# Designing a nanobody against a Tox-ART-HYD1 domain-containing protein

The bacterial target, a Tox-ART-HYD1 domain-containing protein: MDPLGLTTGGCGVTKSNKNILYHYTDDDGLAGILKSKEMRPSLKANNPKDARYGDGQYFTDIIPGTKTNAQLSRKFIRIPFLGDKFKNYIAVDVTGLDVVKGRDGVFVILNDGNLNINGRVVGFGVNE

The starting nanobody: QVQLVESGGGLVQAGDSLRLSCAASGLTSNDYDLGWFRQAPGREREFVASIDDDGETTYGTDSVKGRFAISRDNAKNTMYLQMNSLKPEDTAVYYCAAFAEGFSKKDYYYWGQGTQVTVSS

This is the structural model for those sequences.
């Protein structure tokens, strides 16, 4: 199954050109993003821990259904007890955007404003 | 079986300090994340602080940051919450908690019965 455009990579095979990353969020966050088709930035001025690699929109390559909400919470904010913040995902095609890797599993599009993702949403749902 | 027992609560005056302890049994590995929560009457349980298996700490709100310090002593299987400059707003039942990842997508949560902290003005 390759619903997100992720295919076998390697010598002698054709790879998908899609660059899909995931944003995990709570119910309100998912509803807001789907309604507006925009993602607000994480800002150092609001919470430096949410913007360790700069102001912007944060993503992961962790595929939905491979870690629990608590495991995601433990990995990203070091608090397994706040898993509700990670209960939903939105899969975003970031092809052509300037994505910077912060650390393993953490990517950012540096931006002091909203990111328009209209036409880039390739999936969303509950992380299960 | 993992069991968590809190102690160290009591009645104190504003400005005082208290140290809470959470004695854990059944923690045979250091792969547990540990944390403190509190619940005031009529309010939802609130995250106070956590410490992961590498010793990295996180605090819940600005009101506790700088006043409270979480620590763990793995040799004694005990977690501590040092609470300084206590305010009446800190009055709550304090619960210790533990989290462990199981195989695959299995999560294990453990909770103590709580210890009362009352801070009078």

The site comprises the target's helical residues Ala70, Gln71, Arg74 and Ile77 and loop residues Thr68, Arg78, Ile79, Pro80, Phe81 and Leu82. Numbering is sequential along each chain. Every swap alters the binder, and each variant is built on and compared with the baseline, the best design so far. All structures and binding effects here are computed, not measured.

## 1. p.Phe99Trp

Problem: Phe99, in the binder's CDR3, rests against target Ala70, Arg74, Pro80 and Phe81. Is p.Phe99Trp predicted to harm or help the complex?

Solution: Harm it, severely. No reliable bound structure emerges. Tryptophan's double ring may be too bulky for this space.

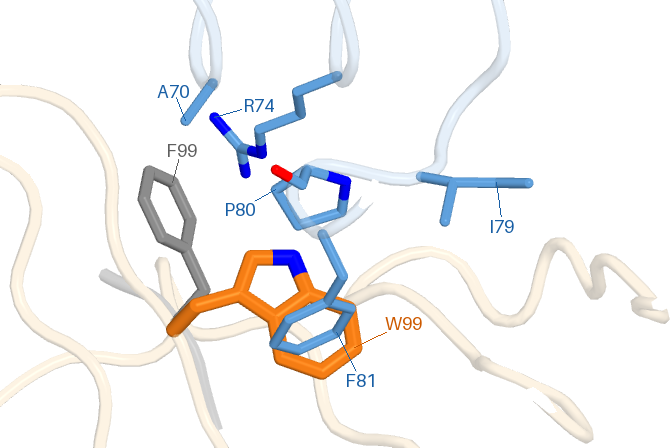
The p.Phe99Trp swap with target Ala70, Arg74, Pro80 and Phe81, showing the old side chain gray, the new one orange and the target blue. In every panel, a dashed line is a polar contact in that particular model; the text goes by what most predictions agree on, which may be fewer bonds.

## 2. p.Ala98Asp

Problem: CDR3's Ala98 only grazes target Phe81. With p.Ala98Asp, would the binder be expected to hold on more firmly?

Solution: No, far less firmly. The model cannot settle on a complex, perhaps because a charge beside this hydrophobic contact is costly to bury.

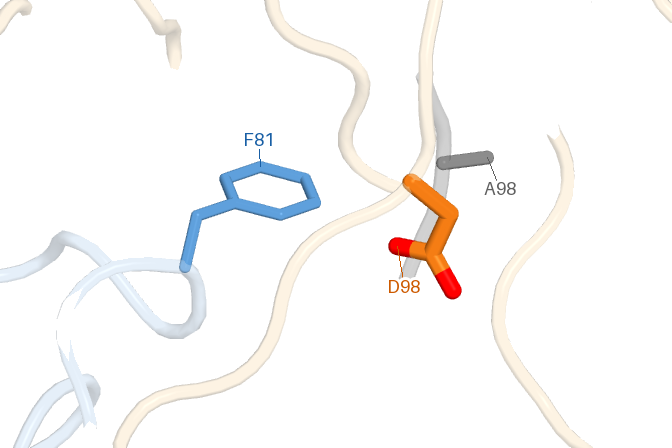
The p.Ala98Asp swap with target Phe81.

## 3. p.Asp33Leu

Problem: Asp33, in CDR1, lies against target Arg74 and Pro80 and forms a salt bridge with the arginine. Does p.Asp33Leu give a tighter or looser predicted binder?

Solution: Much looser, with no dependable placement. Leucine is similar in size but cannot pair with Arg74, so the charge probably matters.

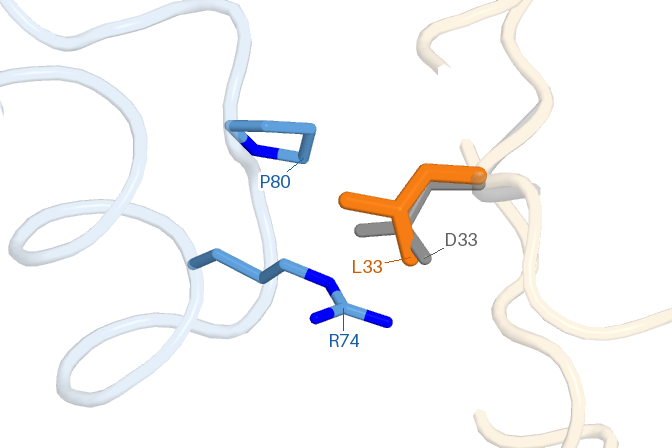
The p.Asp33Leu swap with target Arg74 and Pro80.

## 4. p.Lys105Gly

Problem: CDR3's Lys105 lies along target Gly65, Thr66 and Thr68, hydrogen-bonding to the Gly65 backbone. Is p.Lys105Gly modelled as harmful or helpful?

Solution: Harmful. Glycine merely brushes Thr68 and Gln71, and binder Ser104 loses its backbone hydrogen bond to Gln71. Nothing appears to replace the lost contacts.

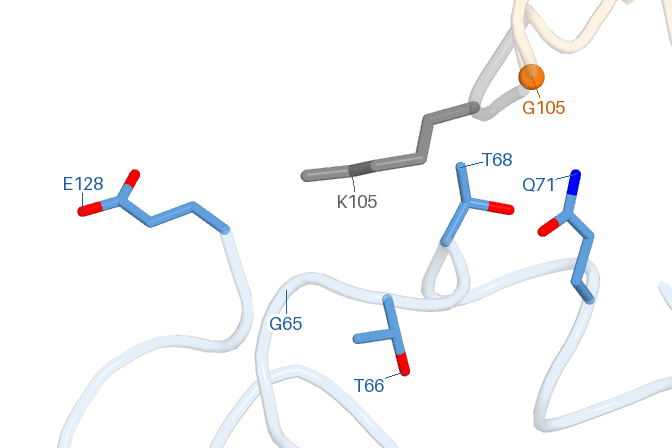
The p.Lys105Gly swap with target Gly65, Thr66, Thr68 and Gln71.

## 5. p.Phe99Tyr

Problem: Return to Phe99 and its target partners Ala70, Arg74, Pro80 and Phe81. Would p.Phe99Tyr make the predicted hold firmer?

Solution: Yes, firmer, and this variant becomes the baseline. Tyrosine keeps the same partners. Elsewhere, binder Glu56 gains a salt bridge to target Lys49, while binder Asp107 loses its hydrogen bond to Gln71. The single ring apparently preserves the fit, though the contacts do not explain the hydroxyl's benefit.

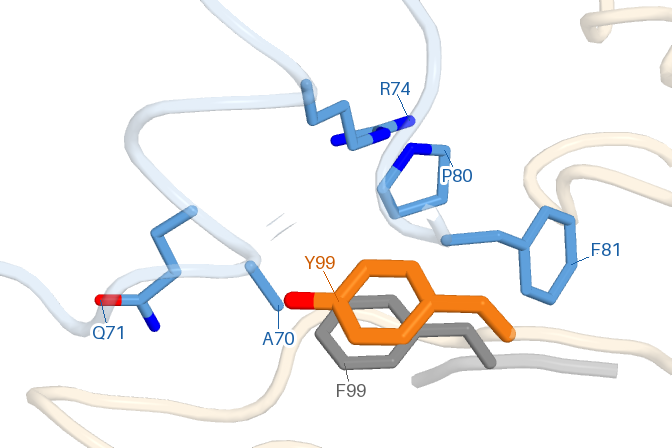
The p.Phe99Tyr swap with target Ala70, Arg74, Pro80 and Phe81.

## 6. p.Asp52Tyr, p.Tyr99Leu, p.Gly102His and p.Lys105Gln

Problem: In this baseline, CDR2's Asp52 grazes target Arg78 and CDR3's Gly102 grazes Gln71, while Tyr99 and Lys105 sit as described above. Do p.Asp52Tyr, p.Tyr99Leu, p.Gly102His and p.Lys105Gln together tighten or loosen predicted binding?

Solution: They loosen it greatly. Tyr52 reaches Arg74 and Pro80, but Leu99 misses Arg74, His102 finds no lasting partner and Gln105 only skims Thr68. Binder Glu56 loses salt bridges to target Lys49 and Arg52. New contacts from binder Asp33 and Asp107 seemingly cannot compensate, and no single swap can be blamed.

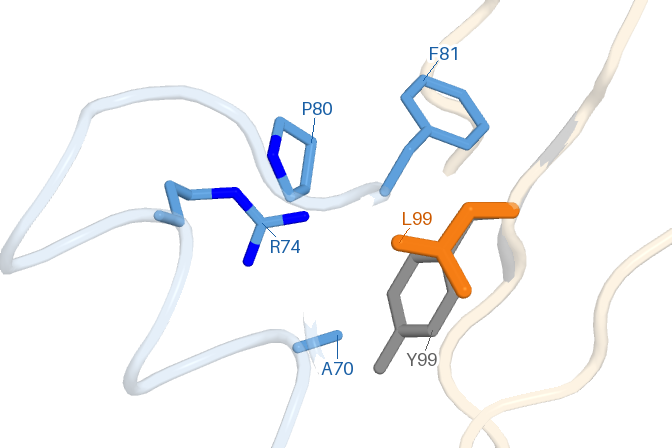
The p.Tyr99Leu swap with target Ala70, Arg74, Pro80 and Phe81.

## 7. p.Asp33Leu, p.Asp52Asn, p.Asp107Arg and p.Tyr109Phe

Problem: Asp33 pairs with target Arg74, and Asp52 grazes Arg78. In CDR3, Asp107 hydrogen-bonds to Thr68 and Tyr109 leans on Phe81. Are p.Asp33Leu, p.Asp52Asn, p.Asp107Arg and p.Tyr109Phe jointly predicted to harm or help?

Solution: To harm, badly. No credible complex forms. Removing three acids opposite an arginine-bearing surface is a plausible cause, and p.Asp33Leu was already damaging alone.

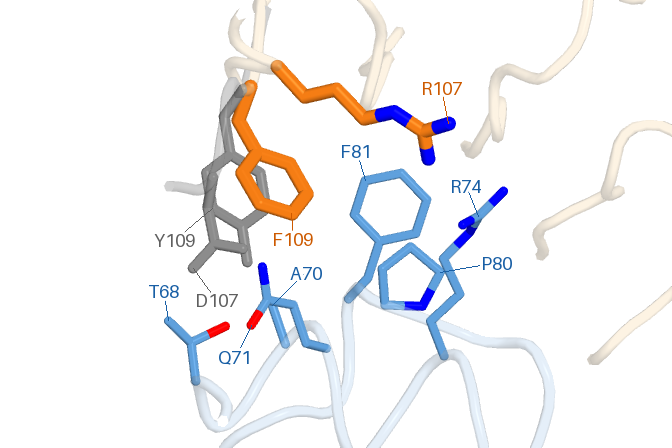
The p.Tyr109Phe and p.Asp107Arg swaps with target Thr68, Gln71, Pro80 and Phe81.

## 8. p.Lys105Gly

Problem: With Tyr99 present, Lys105 still contacts target Gly65, Thr66 and Thr68. Would p.Lys105Gly now be expected to firm the hold?

Solution: No, it weakens it. Gly105's backbone hydrogen-bonds to Gln71, but Ser104's no longer does. Binder Glu101 gains a hydrogen bond to Gln71, and Tyr109 one to the Pro80 backbone. In this setting, these seem not to repay the lysine's loss.

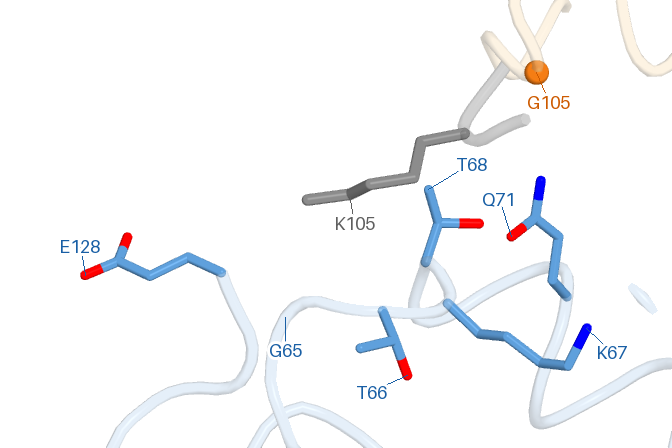
The p.Lys105Gly swap with target Gly65, Thr66, Thr68 and Gln71.

## 9. p.Tyr99Arg

Problem: Tyr99 nestles among target Ala70, Arg74, Pro80 and Phe81. Is the p.Tyr99Arg variant computed to bind more tightly or more loosely?

Solution: Far more loosely, with no trustworthy bound arrangement. Arginine probably both sacrifices the ring's packing and repels Arg74.

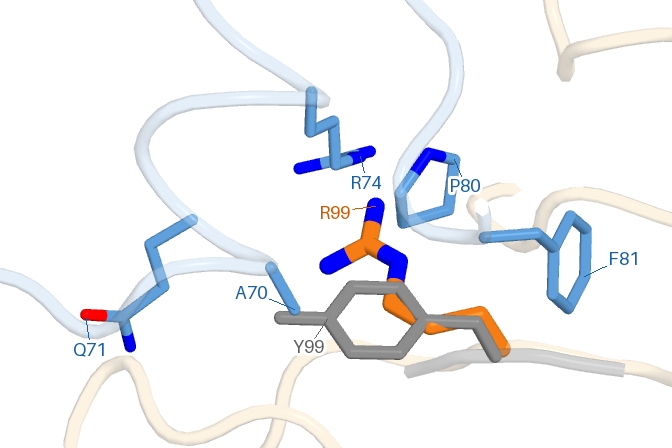
The p.Tyr99Arg swap with target Ala70, Arg74, Pro80 and Phe81.

## 10. p.Leu34Asn

Problem: CDR1's Leu34 makes only glancing contact with target Phe81. Is p.Leu34Asn harmful or helpful to the modelled complex?

Solution: Neither; it is roughly neutral, and the baseline stays. Asparagine touches Phe81 just as lightly, and binder Tyr109 gains a hydrogen bond to the Pro80 backbone. Side chain 34 seems to contribute little directly.

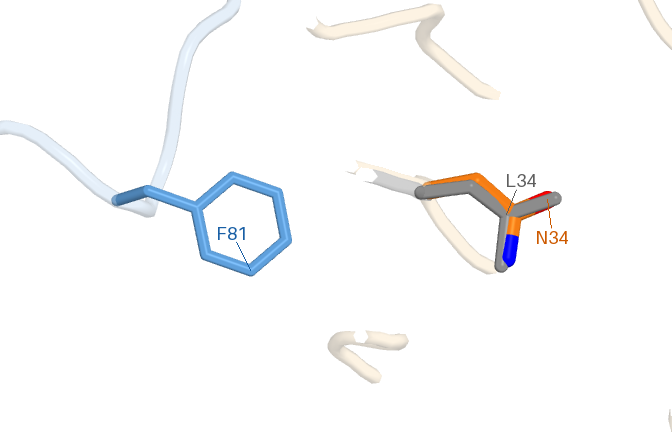
The p.Leu34Asn swap with target Phe81.

## 11. p.Ser50Asp, p.Asp53Glu, p.Tyr99Phe and p.Lys105Arg

Problem: In CDR2, Ser50 rests on target Phe81 and Asp53 grazes Arg74. Tyr99 and Lys105 keep their usual partners. Would p.Ser50Asp, p.Asp53Glu, p.Tyr99Phe and p.Lys105Arg give a firmer predicted hold?

Solution: No, a much weaker one, without a convincing complex. Three swaps are conservative, making the new charge beside Phe81 a suspect, but it is not tested alone.

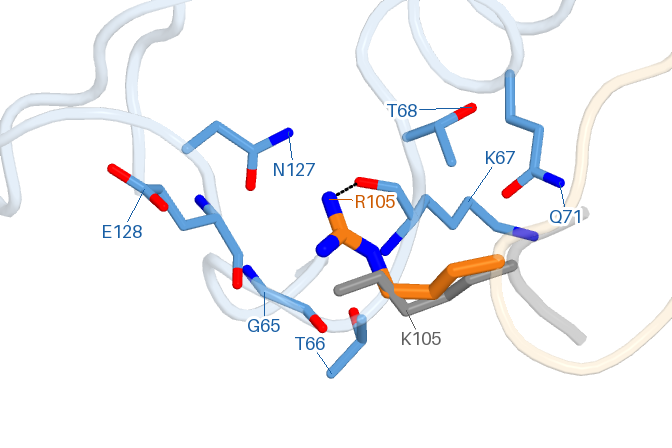
The p.Lys105Arg swap with target Gly65, Thr66, Thr68 and Gln71.

## 12. p.Asp107Asn

Problem: Asp107 sits against target Thr68 and hydrogen-bonds to it. Does p.Asp107Asn make a tighter or looser predicted binder?

Solution: Much looser; the binder cannot be reliably placed. The amide has nearly the same shape, suggesting that the carboxylate's charge or stronger hydrogen-bond acceptance is needed.

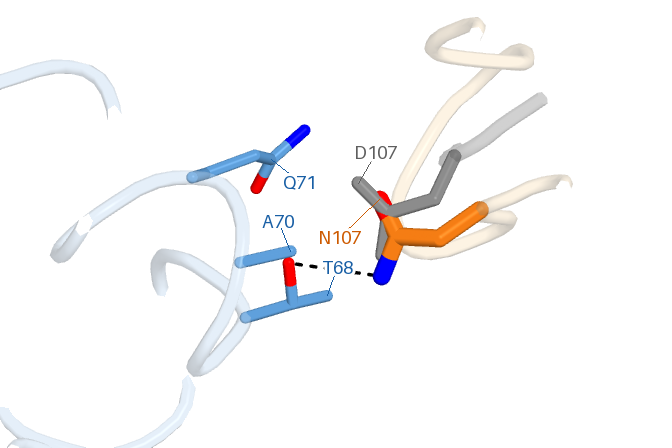
The p.Asp107Asn swap with target Thr68, Ala70 and Gln71.

## 13. p.Glu101Gln

Problem: CDR3's Glu101 lies against target Gln71 and forms a salt bridge with Arg74. Is p.Glu101Gln predicted to harm or help?

Solution: Neither, and the baseline is kept. Glutamine still meets Gln71 but gives up the salt bridge. Binder Tyr109 gains a hydrogen bond to the Pro80 backbone, while Glu56 loses its pairing with Lys49. This charge looks dispensable, perhaps because Asp33 also pairs with Arg74.

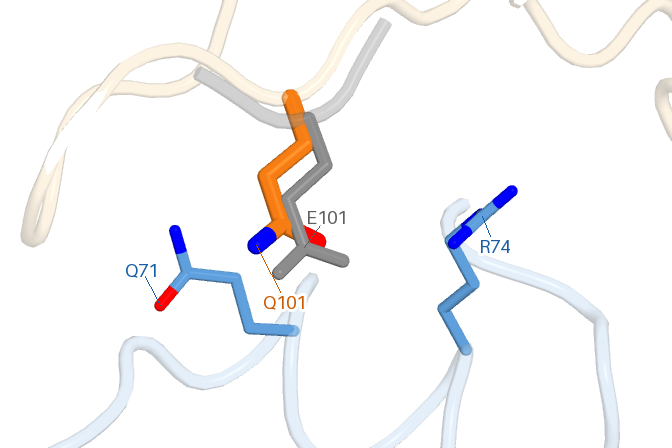
The p.Glu101Gln swap with target Gln71 and Arg74.

## 14. p.Lys106Tyr

Problem: CDR3's Lys106 scarcely reaches target Gln71. With p.Lys106Tyr, would the modelled hold be firmer?

Solution: No, less firm. Tyrosine makes the same faint contact, so the contacts leave this decline unexplained.

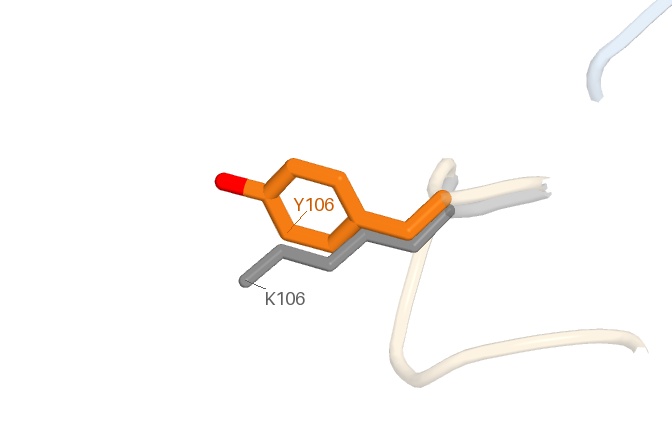
The p.Lys106Tyr swap, with no target residue near enough to draw.

## 15. p.Thr58Phe, p.Ala100Tyr, p.Lys105Gly and p.Tyr109Glu

Problem: CDR2's Thr58 touches target Ile79, and CDR3's Ala100 has no stable partner. Lys105 follows Gly65, Thr66 and Thr68, and Tyr109 leans on Phe81. Do p.Thr58Phe, p.Ala100Tyr, p.Lys105Gly and p.Tyr109Glu tighten or loosen predicted binding?

Solution: They tighten it, and all four enter the baseline. Phe58 covers Arg78 as well as Ile79, and Gly105's backbone hydrogen-bonds to Gln71. Tyr100 finds no steady partner, and Glu109 only brushes Ala70, Pro80 and Phe81.

Elsewhere in the binder, Asp33 reaches Phe81 and Glu101 hydrogen-bonds to Gln71, while Glu56 and Thr57 lose their bonds to target Lys49, and Glu56 its salt bridge to Arg52. Broader packing by Phe58 may contribute, but the gain belongs to the set, especially since p.Lys105Gly alone was unfavorable twice.

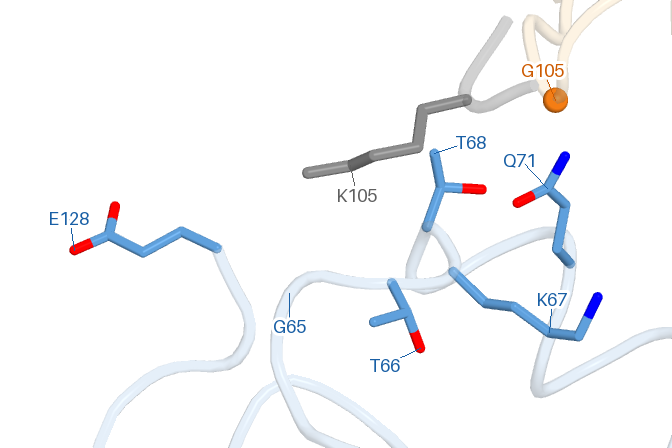
The p.Lys105Gly swap with target Gly65, Thr66, Thr68 and Gln71.

## 16. p.Leu34Ile, p.Phe58Leu, p.Ala97Glu and p.Asp107Asn

Problem: Leu34 grazes target Phe81, and CDR3's Ala97 rests against it. Phe58 covers Arg78 and Ile79, and Asp107 contacts Thr68 and Gln71. Are p.Leu34Ile, p.Phe58Leu, p.Ala97Glu and p.Asp107Asn predicted to be harmful or helpful?

Solution: Very harmful, leaving no dependable complex. The p.Asp107Asn swap was damaging alone, and Glu97 may add an unwelcome charge beside Phe81.

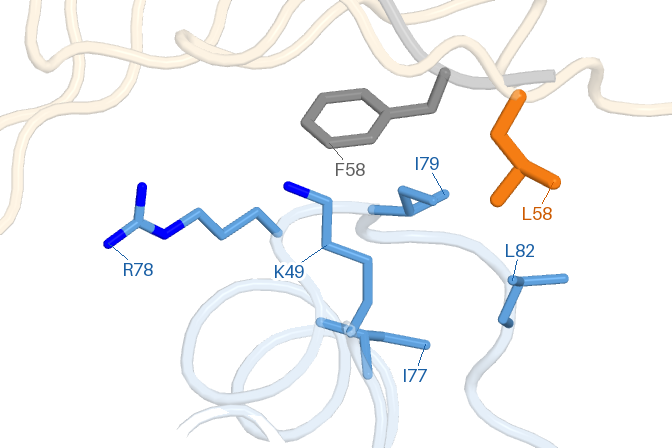
The p.Phe58Leu swap with target Arg78, Ile79 and Leu82.

## 17. p.Leu34Gln, p.Gly35Leu, p.Phe58Leu and p.Ala97Tyr

Problem: Leu34 and its CDR1 neighbor Gly35 skim target Phe81, Ala97 rests on it, and Phe58 covers Arg78 and Ile79. Would p.Leu34Gln, p.Gly35Leu, p.Phe58Leu and p.Ala97Tyr firm the predicted hold?

Solution: No, they weaken it sharply, and no clear bound structure emerges. Enlarging both 35 and 97 could crowd Phe81, though the individual effects cannot be separated here.

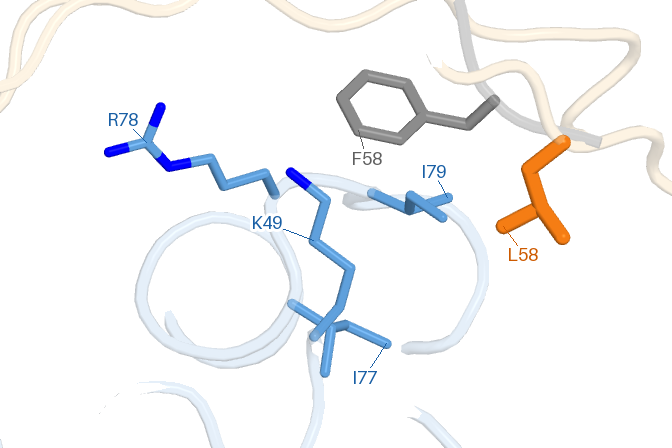
The p.Phe58Leu swap with target Ile77, Arg78 and Ile79.

## 18. p.Gly35Leu

Problem: Gly35 has no side chain and lightly touches target Phe81. Is p.Gly35Leu alone a tighter or looser predicted binder?

Solution: Far looser, with no reliable placement. Glycine probably leaves room that Phe81 needs, so a light contact need not mean free space.

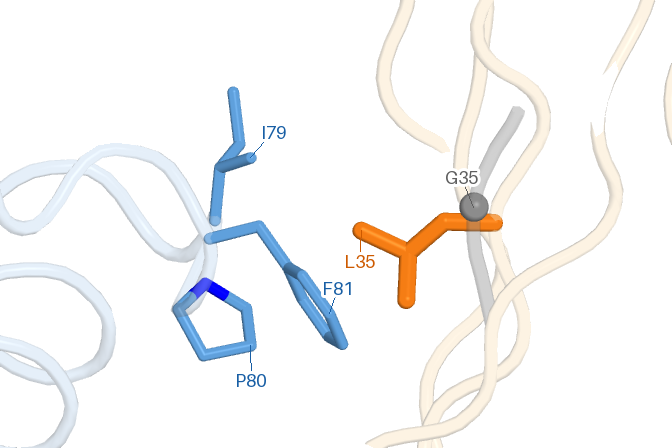
The p.Gly35Leu swap with target Ile79, Pro80 and Phe81.

## The resulting design

Variant 15 is the best overall, carrying p.Thr58Phe, p.Phe99Tyr, p.Ala100Tyr, p.Lys105Gly and p.Tyr109Glu. It is predicted to bind far better than the starting nanobody, with moderate confidence in its interface.

Its sequence: QVQLVESGGGLVQAGDSLRLSCAASGLTSNDYDLGWFRQAPGREREFVASIDDDGETFYGTDSVKGRFAISRDNAKNTMYLQMNSLKPEDTAVYYCAAYYEGFSGKDYEYWGQGTQVTVSS

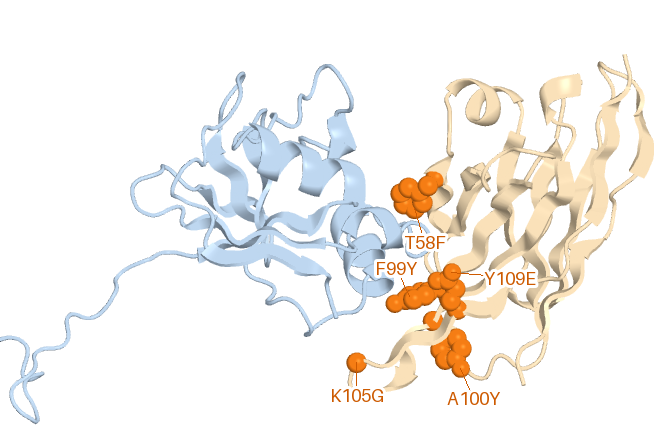
The whole final complex, with the target pale blue, the binder pale orange and side chains differing from the start as orange spheres.

## What this target wants from a binder

The predictions favor a snug, uncharged pocket for target Phe81, lined by binder Phe37, Ser50, Ala97 and Tyr99, with Gly35 leaving room. Position 99 does best with a single aromatic ring, preferably tyrosine. Framework Phe37 and Phe47 meet Leu82, and Phe47 and Phe58 cover Ile79, though Phe58's benefit is never isolated.

Around this core, the predictions favor acids: binder Asp33 and Asp53 for target Arg74, Asp52 and Glu56 for Arg78, and Asp107 for Thr68. Single swaps support Asp33 and Asp107 most directly, whereas position 101 tolerates glutamine and position 34 asparagine. Glycine at 105 is favored only alongside its companion swaps.

The predictions argue against removing the acid at 33 or 107, adding bulk at 35, or placing aspartate at 98, tryptophan or arginine at 99, or tyrosine at 106.